The target is an HxlR family transcriptional regulator from Paenibacillus.

Target sequence: MTTAKSSNNYIPKTPLTIECNVEKTLEVLGGKWAFLVLRELFDGTQRFGALQRKITNVSPRALTSTLRHLEEHGVLERHVFPTVPVTVEYSLTPKGEDLHQILKEMKLWSAKWT

Starting antibody Fv, numbered sequentially along each chain: VH: QVQLQESGAEVMKPGASVKISCKATGYPIIQYFMEWVKQRPGHGLEWIGEIDTAEGLTYYNEKFKGKATFTADTSSNTAYMQLSSLTSEDSAVYYCARFSRVSAYWGQGTTLTVSS VL: DIELTQSPATLSVTPGDSVSLSCRASQSVSDYLHWYQQKSHESPRLLIKYADESVSGIPSRFSGSGSGTDFTLSINSVETEDFGMYFCQQRYDDQFTFGGGTKLEIK

Folding the sequences together gives this model.
């Protein structure tokens, strides 16, 4: 089973096992804060302070760890601009944008069953 | 091309404070976190903490909270770690480091000796 | 904190031997496990990243394997330049930790 890294919209080949493929997705989404960070970034580029303000009760340490986690998975990019003061922005990659539909379905399920 | 150059060895008395510098060349320090690591014989490597030099946020290993303080000067492209209230337990080699997905760069180490 | 336990503490070998060094995490770190070499009087050098990914400039005789809690660094046909300390590091959680190290020494 092989996947191409060049396109966000291709129909993926059947994975070796369904459990392995889902587990990889859960590694991306599985933290308490990852879903909430992604939700805010679907509204566009955000700064750290804006995310912290919008995500109730997240500590700076938890937010930092979550952003690093998502960046390492290629879901978001951290852009540093050498302005005065320095500007740091976070935005979704094409890989991250593809998660939008998954999170939308999770929200619909939750609205129905909880 | 990327190089982290630390300040020279220090000999200090108990109760004093010391400030170790880490000058980066080959990249602007605002692009990456700067890490600090302690190494003593028999105790291995201990992560002290990190600074997000762009956001100005600092994070410490709980063992070093109150002991270590991180700062950075973006105009000189230099990070700093201050160690306060020195004891013999603080005698060690101290590294600055930059960790990323593709690489790890380490300073040459600063030897700190605290003796009474 | 996630504890990393390296074994053995010391490994005495003859050049040309192939060896395996173990690193075990107290809880899963996924593949966020890195291996470093530290020779006497030098800074650590990254050998393997993310459990099994190669690093530019590192000889191919170094390889890594494992995921979750059990990790192995393998050195195929040890050379005299390979003697020194080897550390694993996890960067899975927000408190980075290192293993206690394995000393690779000449027999």
């Amino acid at each position: 089973m092989t996947t191409a890294k060049s396109s966000n919209n291709y129909i993926p080949k059947t994975p070796l096992t369904i459990e392995c493929n889902v587990e990889k997705t859960l590694e991306v989404l599985g933290g308490k804060w990852a879903f909430l960070v992604l939700r805010e970034l679907f509204d566009g580029t955000q700064r750290f302070g804006a995310l912290q303000r919008k995500i109730t009760n997240v500590s700076p340490r938890a937010l930092t760890s979550t952003l690093r986690h998502l960046e390492e998975h290629g879901v978001l990019e951290r852009h540093v601009f050498p302005t005065v003061p320095v500007t740091v922005e976070y935005s979704l990659t094409p890989k991250g944008e593809d998660l939008h539909q998954i999170l939308k379905e999770m929200k619909l399920w939750s609205a129905k069953w909880t | 091309q990327v190089q982290l150059q630390e300040s020279g060895a220090e000999v200090m008395k108990p109760g004093a404070s010391v400030k170790i510098s880490c000058k980066a060349t080959g990249y602007p320090i605002i692009q990456y976190f700067m890490e600090w690591v302690k190494q003593r014989p028999g105790h291995g490597l201990e992560w002290i903490g990190e600074i997000d030099t762009a956001e100005g946020l600092t994070y410490y290993n709980e063992k070093f909270k109150g002991k270590a303080t991180f700062t950075a000067d973006t105009s000189s492209n230099t990070a700093y770690m201050q160690l306060s209230s020195l004891t013999s337990e603080d005698s060690a080699v101290y590294y600055c480091a930059r960790f990323s997905r593709v690489s790890a760069y380490w300073g040459q180490g600063t030897t700190l000796t605290v003796s009474s | 904190d996630i504890e990393l336990t390296q074994s053995p503490a010391t490994l005495s070998v003859t050049p040309g031997d192939s060896v395996s060094l173990s690193c075990r995490a107290s809880q899963s770190v996924s593949d966020y496990l890195h291996w470093y070499q530290q020779k006497s009087h030098e800074s650590p050098r990254l050998l393997i990243k993310y459990a099994d990914e190669s690093v530019s400039g590192i000889p191919s005789r170094f390889s890594g394997s494992g995921s979750g809690t059990d990790f192995t660094l393998s050195i195929n046909s040890v050379e005299t330049e390979d003697f020194g300390m080897y550390f694993c590091q996890q960067r899975y959680d927000d408190q980075f930790t290192f293993g206690g190290g394995t000393k690779l020494e000449i027999k």

No affinity measurements underlie what follows; the structures and outcomes are all predictions.

Step 1 combines heavy-chain T58S with light-chain Y32S. The threonine has no stable contact with the target, while the tyrosine, in CDR-L1, hydrogen-bonds to target H73. The variant ranks higher than the starting design and becomes the parent, the design on which further mutations are made. Neither serine holds a contact with the target, so the contacts do not explain the gain, and neither mutation can be credited alone.

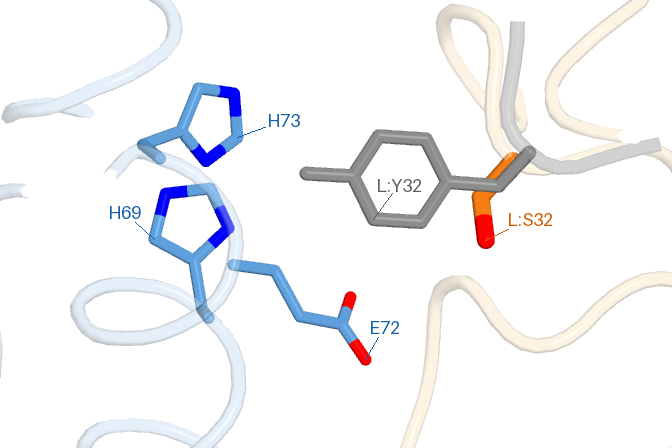
Light-chain Y32S near target H69, E72 and H73, with the old side chain gray, the new one orange and target residues blue. Here and below, any dashes link polar atoms that lie close in one sampled model; the text counts only contacts that most of the models share.

Step 2 makes two mutations in CDR-H2, heavy-chain E50D and L57Y. The glutamate forms a salt bridge with target R68, and the leucine rests against target F48. Together they are predicted to weaken binding greatly, and the parent stays. Both contacts survive, and the tyrosine also reaches target P60, but heavy-chain Y59 loses its packing and backbone hydrogen bond there. Despite new contacts elsewhere, the larger ring may displace its neighbor, or the shorter acid may pull the interface out of register.

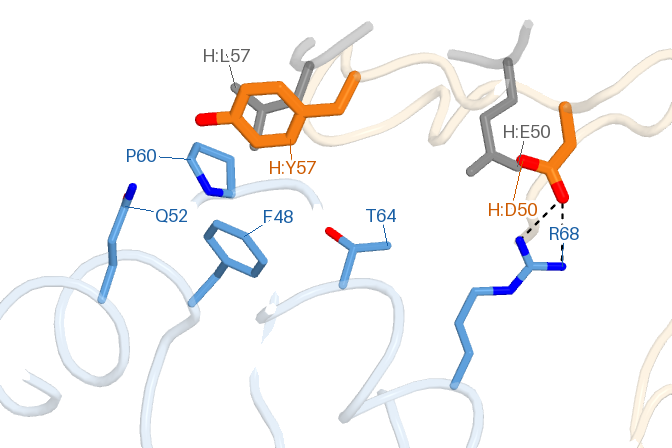
Heavy-chain L57Y and E50D, with target F48, P60, T64 and R68.

Step 3 tries heavy-chain A54V and E55W in the same loop. The alanine grazes target R78, V80, V86 and V88, and the glutamate lies against target F48 and V88. This pair ranks far lower and is dropped. The variant cannot be placed reliably on the target, so the idea that two enlarged neighbors crowd this surface is only a guess.

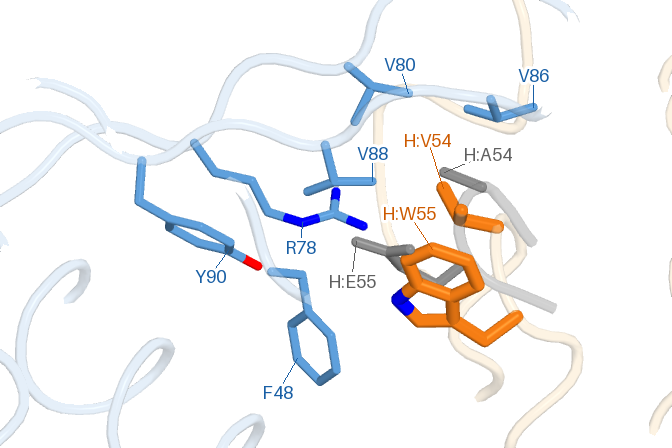
Heavy-chain E55W and A54V, with target F48, R78, V80, V86 and V88.

Step 4 pairs heavy-chain S103G in CDR-H3 with light-chain D94F in CDR-L3. The serine has no lasting target contact, whereas the aspartate packs against target R61 and forms a salt bridge with it. The mutations are predicted to improve binding, and both are carried forward. Phenylalanine keeps the packing without the salt bridge, while heavy-chain R101 and light-chain Y50 lose contacts with target E72. An aromatic ring can lie favorably against arginine, and glycine can let a loop relax, so either could be responsible.

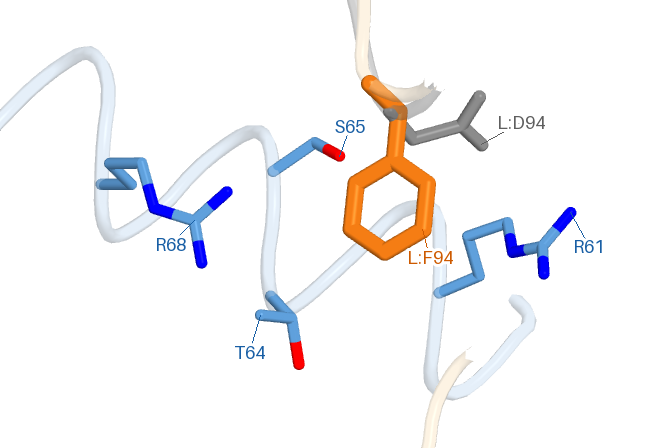
Light-chain D94F, with target R61, T64, S65 and R68.

Step 5 introduces heavy-chain V102K and the light-chain reversion S32Y. Neither outgoing residue engages the target consistently. The result ranks lower than the parent and is set aside. The lysine finds no partner, while the tyrosine hydrogen-bonds to target H69 and H73 and packs against the latter. As in step 1, the design with serine fares better despite touching less, though a second mutation clouds both comparisons.

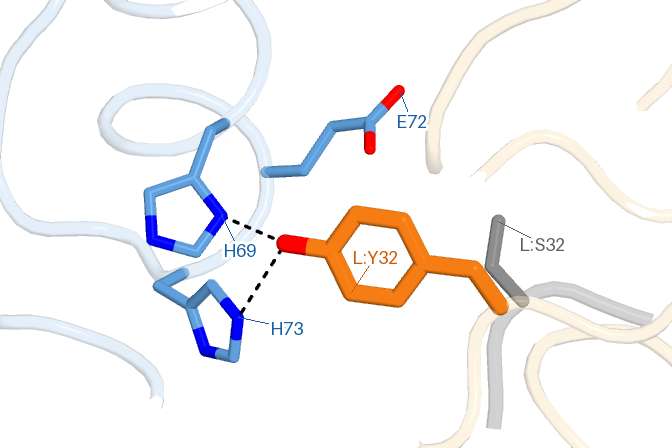
Light-chain S32Y beside target H69, E72 and H73.

Step 6 reverses a charge in CDR-L1 with light-chain D31K, at a position without a stable target contact. Predicted binding is essentially unchanged, and the parent keeps its aspartate. The lysine also stays clear of the target, which probably explains the indifference. Light-chain Y50 regains its hydrogen bond to target E72, with no evident benefit.

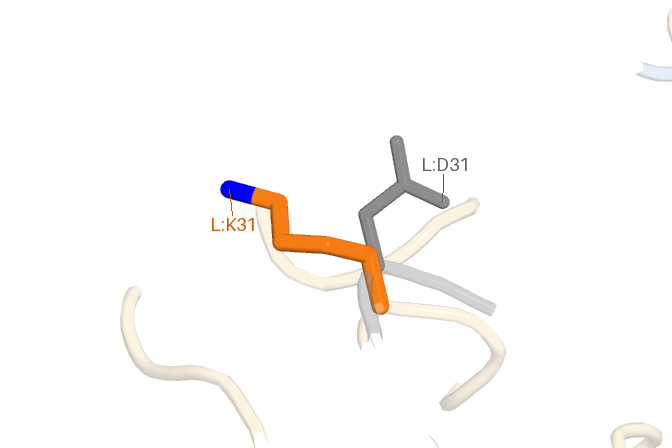
Light-chain D31K, with no target residue near enough to draw.

Step 7 combines heavy-chain R101W with light-chain S30G. The arginine, in CDR-H3, hydrogen-bonds to the backbone of target E72, and the serine just brushes target E27. The combination is predicted to impair binding severely and is discarded. No dependable model of the complex emerges. A bulky indole may fit poorly where a flexible arginine sits, or glycine may loosen CDR-L1, but the effects cannot be separated.

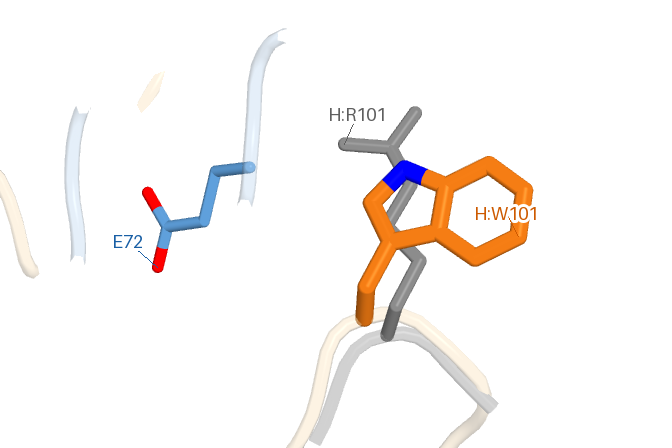
Heavy-chain R101W near target E72.

Step 8 makes one mutation, heavy-chain F33Q, replacing a CDR-H1 ring that lies against target T64 and R68. The design ranks far below the parent and is not kept. Its placement on the target is uncertain, but here the loss belongs to a single position. Glutamine probably cannot supply the broad, flat, nonpolar face that phenylalanine offers these residues.

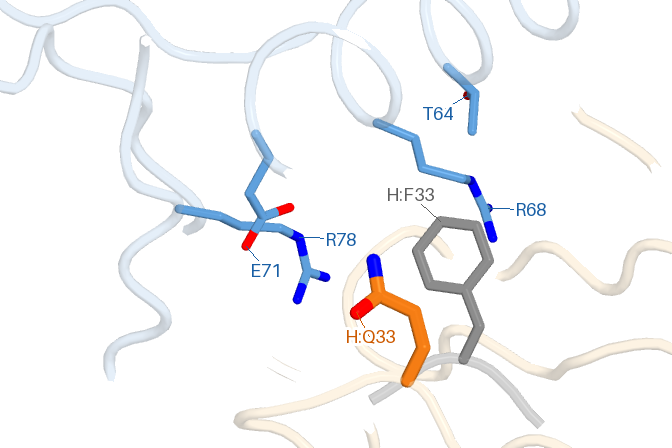
Heavy-chain F33Q, with target T64, R68, E71 and R78.

Step 9 replaces the same ring with an acid, heavy-chain F33E, and adds light-chain S30H at the serine that skims target E27. Binding is predicted to weaken sharply, so the parent stands. Again the complex cannot be modelled with confidence. Glutamate might in principle pair with a nearby target arginine, but this result and step 8 together suggest that ring packing matters more, although the histidine may also contribute.

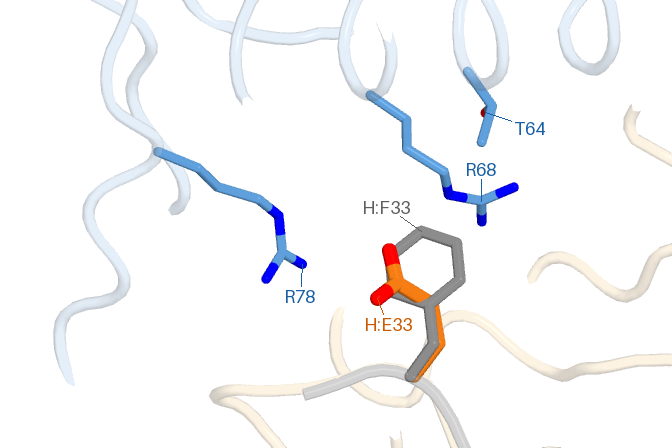
Heavy-chain F33E laid onto the parent's pose, with target T64, R68 and R78.

Step 10 tests heavy-chain E55L alone, at the glutamate that sits against target F48 and V88. This mutation is predicted to strengthen binding and joins the parent. Leucine touches the same two residues, and the gain comes despite a lost hydrogen bond between the heavy-chain Y60 backbone and target R61. The likely reason is that leucine covers a nonpolar patch without the cost of stripping water from a charge. Step 3, with tryptophan here, hints that size also matters.

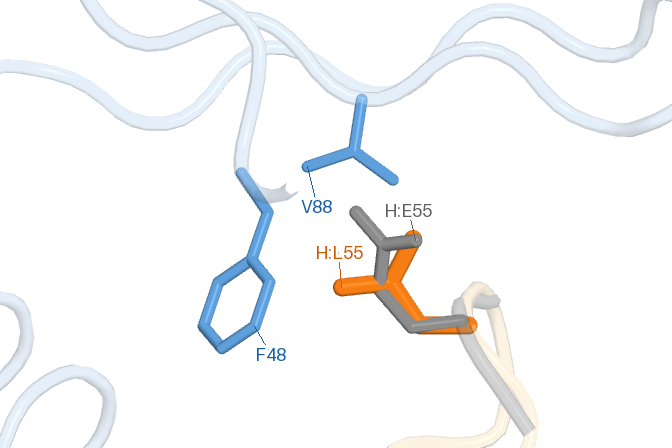
Heavy-chain E55L against target F48 and V88.

Step 11 adds a hydroxyl in CDR-L3 through light-chain F96Y, on a ring that packs against target R68. The variant ranks much lower, and phenylalanine is retained. Tyrosine trades the packing for a hydrogen bond to that arginine, which also gains a salt bridge with heavy-chain E35. The hydroxyl may force a rearrangement around target R68 that costs more than the new polar contacts return.

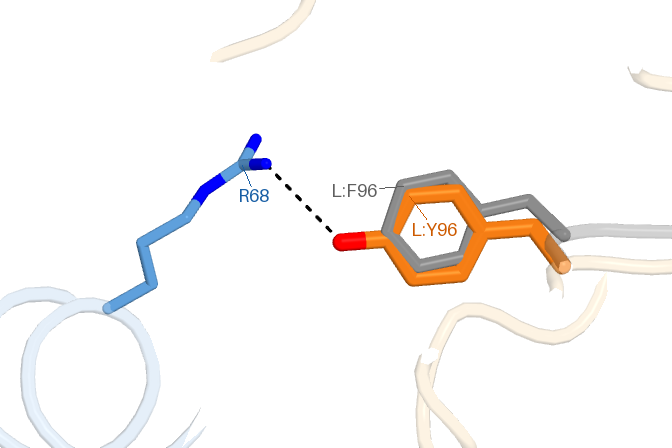
Light-chain F96Y next to target R68.

Step 12 brings together heavy-chain L57M and R101N. The leucine contacts target F48, while the arginine now only grazes target E72. The pair is predicted to impair binding and is left behind. Each new residue keeps its predecessor's contact, but the antibody shifts on the target and heavy-chain F33 reaches target R78. The shift may reflect a poorer fit, though the contacts point to neither mutation.

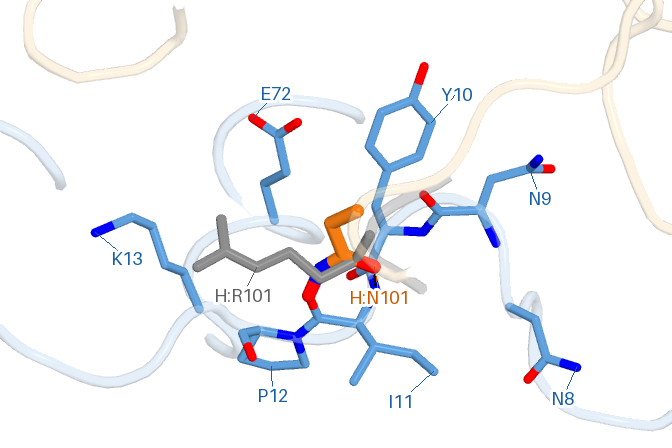
Heavy-chain R101N, with the parent laid onto the new pose, near target E72 and N8 through K13.

Step 13 substitutes two aromatic residues, with light-chain Y50L and F94I. The tyrosine, in CDR-L2, both packs against and hydrogen-bonds to target E72 in this parent, and the phenylalanine leans on target R61. A large drop in rank follows, and neither mutation is kept. Isoleucine still meets target R61, but leucine has no consistent contact. The lost hold on target E72 is a plausible cause, although the branched isoleucine may share the blame.

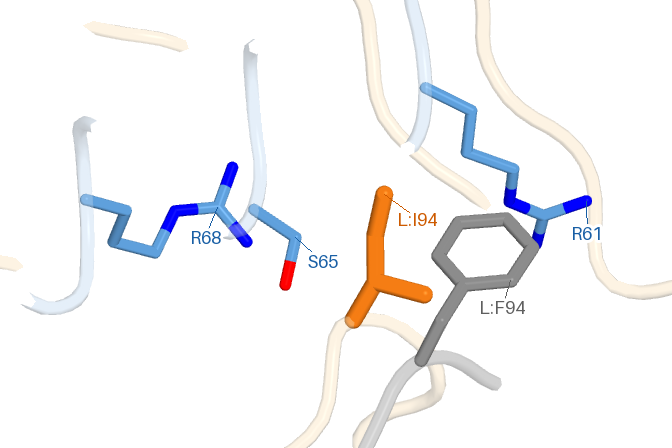
Light-chain F94I, with target R61, S65 and R68.

Step 14 couples light-chain Y50N with F96Y, altering the rings that contact target E72 and R68, respectively. These mutations are predicted to weaken binding markedly and are rejected. Both new side chains make only glancing contact with those partners, and heavy-chain I30 comes away from target P82. Since F96Y alone produces a large loss, this step says little about the asparagine.

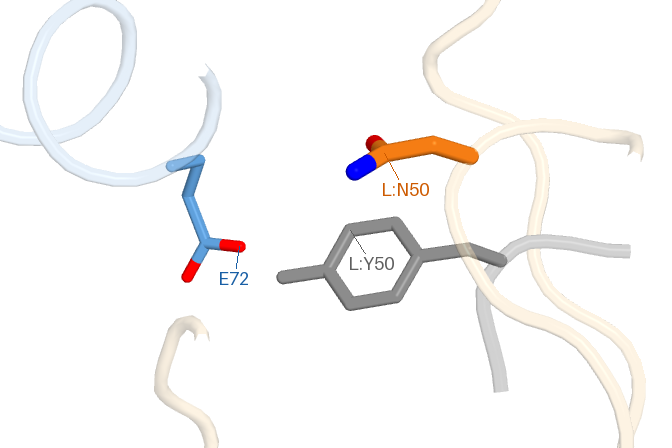
Light-chain Y50N near target E72.

Step 15 recombines heavy-chain L57M and light-chain Y50L, at the residues facing target F48 and E72. The design ranks lower, leaving the parent in place. Methionine stays on target F48, while the new leucine settles against target H73 instead of E72. Both mutations have appeared in other lower-ranking pairs, so both are suspect, but neither has been isolated.

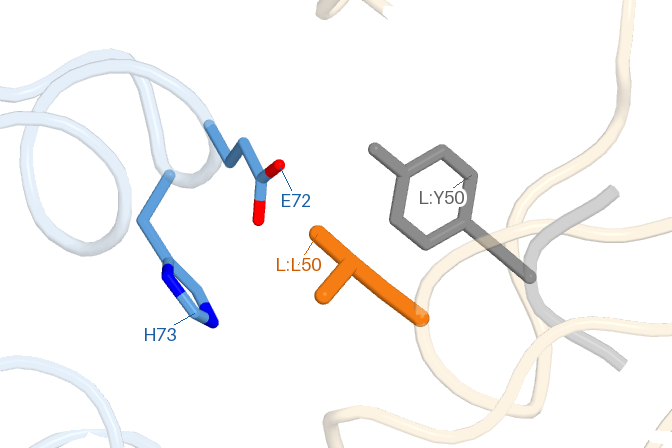
Light-chain Y50L, with target E72 and H73.

Step 16 makes the light-chain reversion F94D, removing the ring that rests on target R61. The variant ranks about level with the parent, which keeps phenylalanine. Aspartate packs against the arginine, restores the salt bridge and adds a hydrogen bond through its backbone. Charge pairing and aromatic packing seem to serve about equally here. The gain in step 4 may therefore owe more to heavy-chain S103G, although the parent has changed since then.

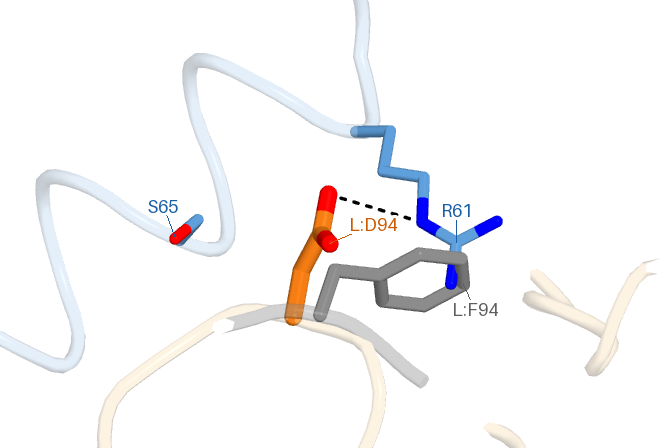
Light-chain F94D beside target R61 and S65.

Step 17 tries light-chain S30N, where the serine now hydrogen-bonds to target E27. The mutation makes no clear difference to predicted binding and is not adopted. Asparagine packs against the glutamate instead of hydrogen-bonding to it, which suggests that this particular bond is replaceable.

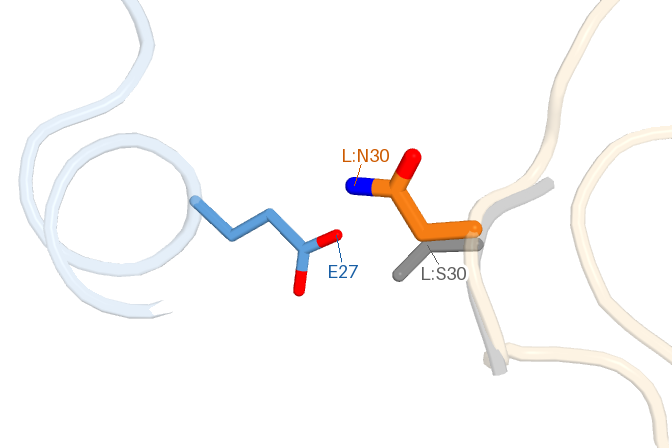
Light-chain S30N next to target E27.

Step 18 joins heavy-chain L55M to light-chain Y50N. The leucine covers target F48 and V88, and the tyrosine holds target E72. The pair is predicted to impair binding greatly and is dropped. Methionine keeps the nonpolar contacts, but asparagine loses touch with the target and the antibody shifts, pulling heavy-chain L57 off target F48 and heavy-chain Y59 off target P60. The tyrosine may help to orient the whole Fv, though an effect of methionine cannot be excluded.

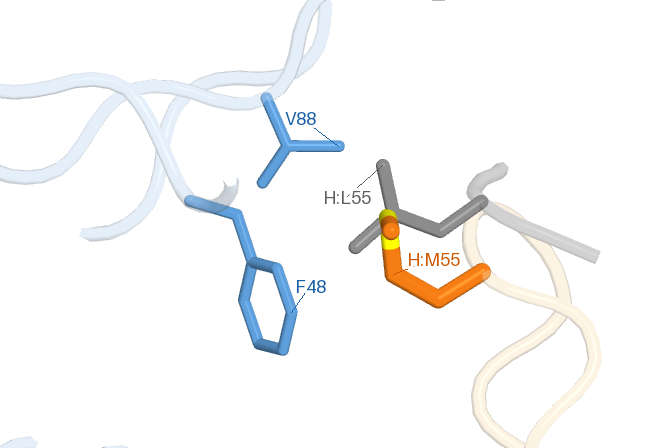
Heavy-chain L55M against target F48 and V88.

The best design overall is the parent established in step 10, which ranks far higher than the start and has a confidently predicted interface. It carries heavy-chain E55L, T58S and S103G, with light-chain Y32S and D94F.

Final sequence: VH: QVQLQESGAEVMKPGASVKISCKATGYPIIQYFMEWVKQRPGHGLEWIGEIDTALGLSYYNEKFKGKATFTADTSSNTAYMQLSSLTSEDSAVYYCARFSRVGAYWGQGTTLTVSS VL: DIELTQSPATLSVTPGDSVSLSCRASQSVSDSLHWYQQKSHESPRLLIKYADESVSGIPSRFSGSGSGTDFTLSINSVETEDFGMYFCQQRYDFQFTFGGGTKLEIK

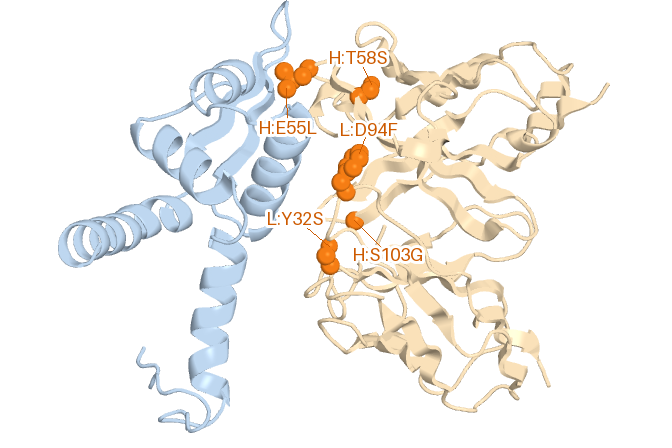
The whole final complex, with the target pale blue, the antibody pale orange and side chains that differ from the start as orange spheres.

Against this target, the predictions favor nonpolar side chains on the exposed hydrophobic surface. Heavy-chain I30 covers target V80, P82 and V86, heavy-chain L55 covers target F48 and V88, and heavy-chain L57 also meets F48. Leucine in place of glutamate at heavy-chain position 55 is the only gain traced to a single mutation.

On the target helix, the predictions favor phenylalanine at heavy-chain position 33, against target T64 and R68, and at light-chain position 96, against R68. Heavy-chain Y59 lies across target P60, R61 and T64, while heavy-chain E50 and D52 form salt bridges with target R68 and R78, although none of these three is tested alone. Tyrosine at light-chain position 50, facing target E72, seems worth keeping: every design that replaces it ranks lower, always with a second mutation present. There is more freedom elsewhere in the light chain, where position 94 accepts phenylalanine or aspartate, position 30 serine or asparagine, and position 31 either charge.

The predictions disfavor polar replacements for the two phenylalanines around target R68, even a single added hydroxyl. Less certainly, they disfavor extra bulk at heavy-chain positions 54, 55 and 57, and tyrosine at light-chain position 32. Around target R68 in particular, they favor keeping close nonpolar packing over trading it for a hydrogen bond.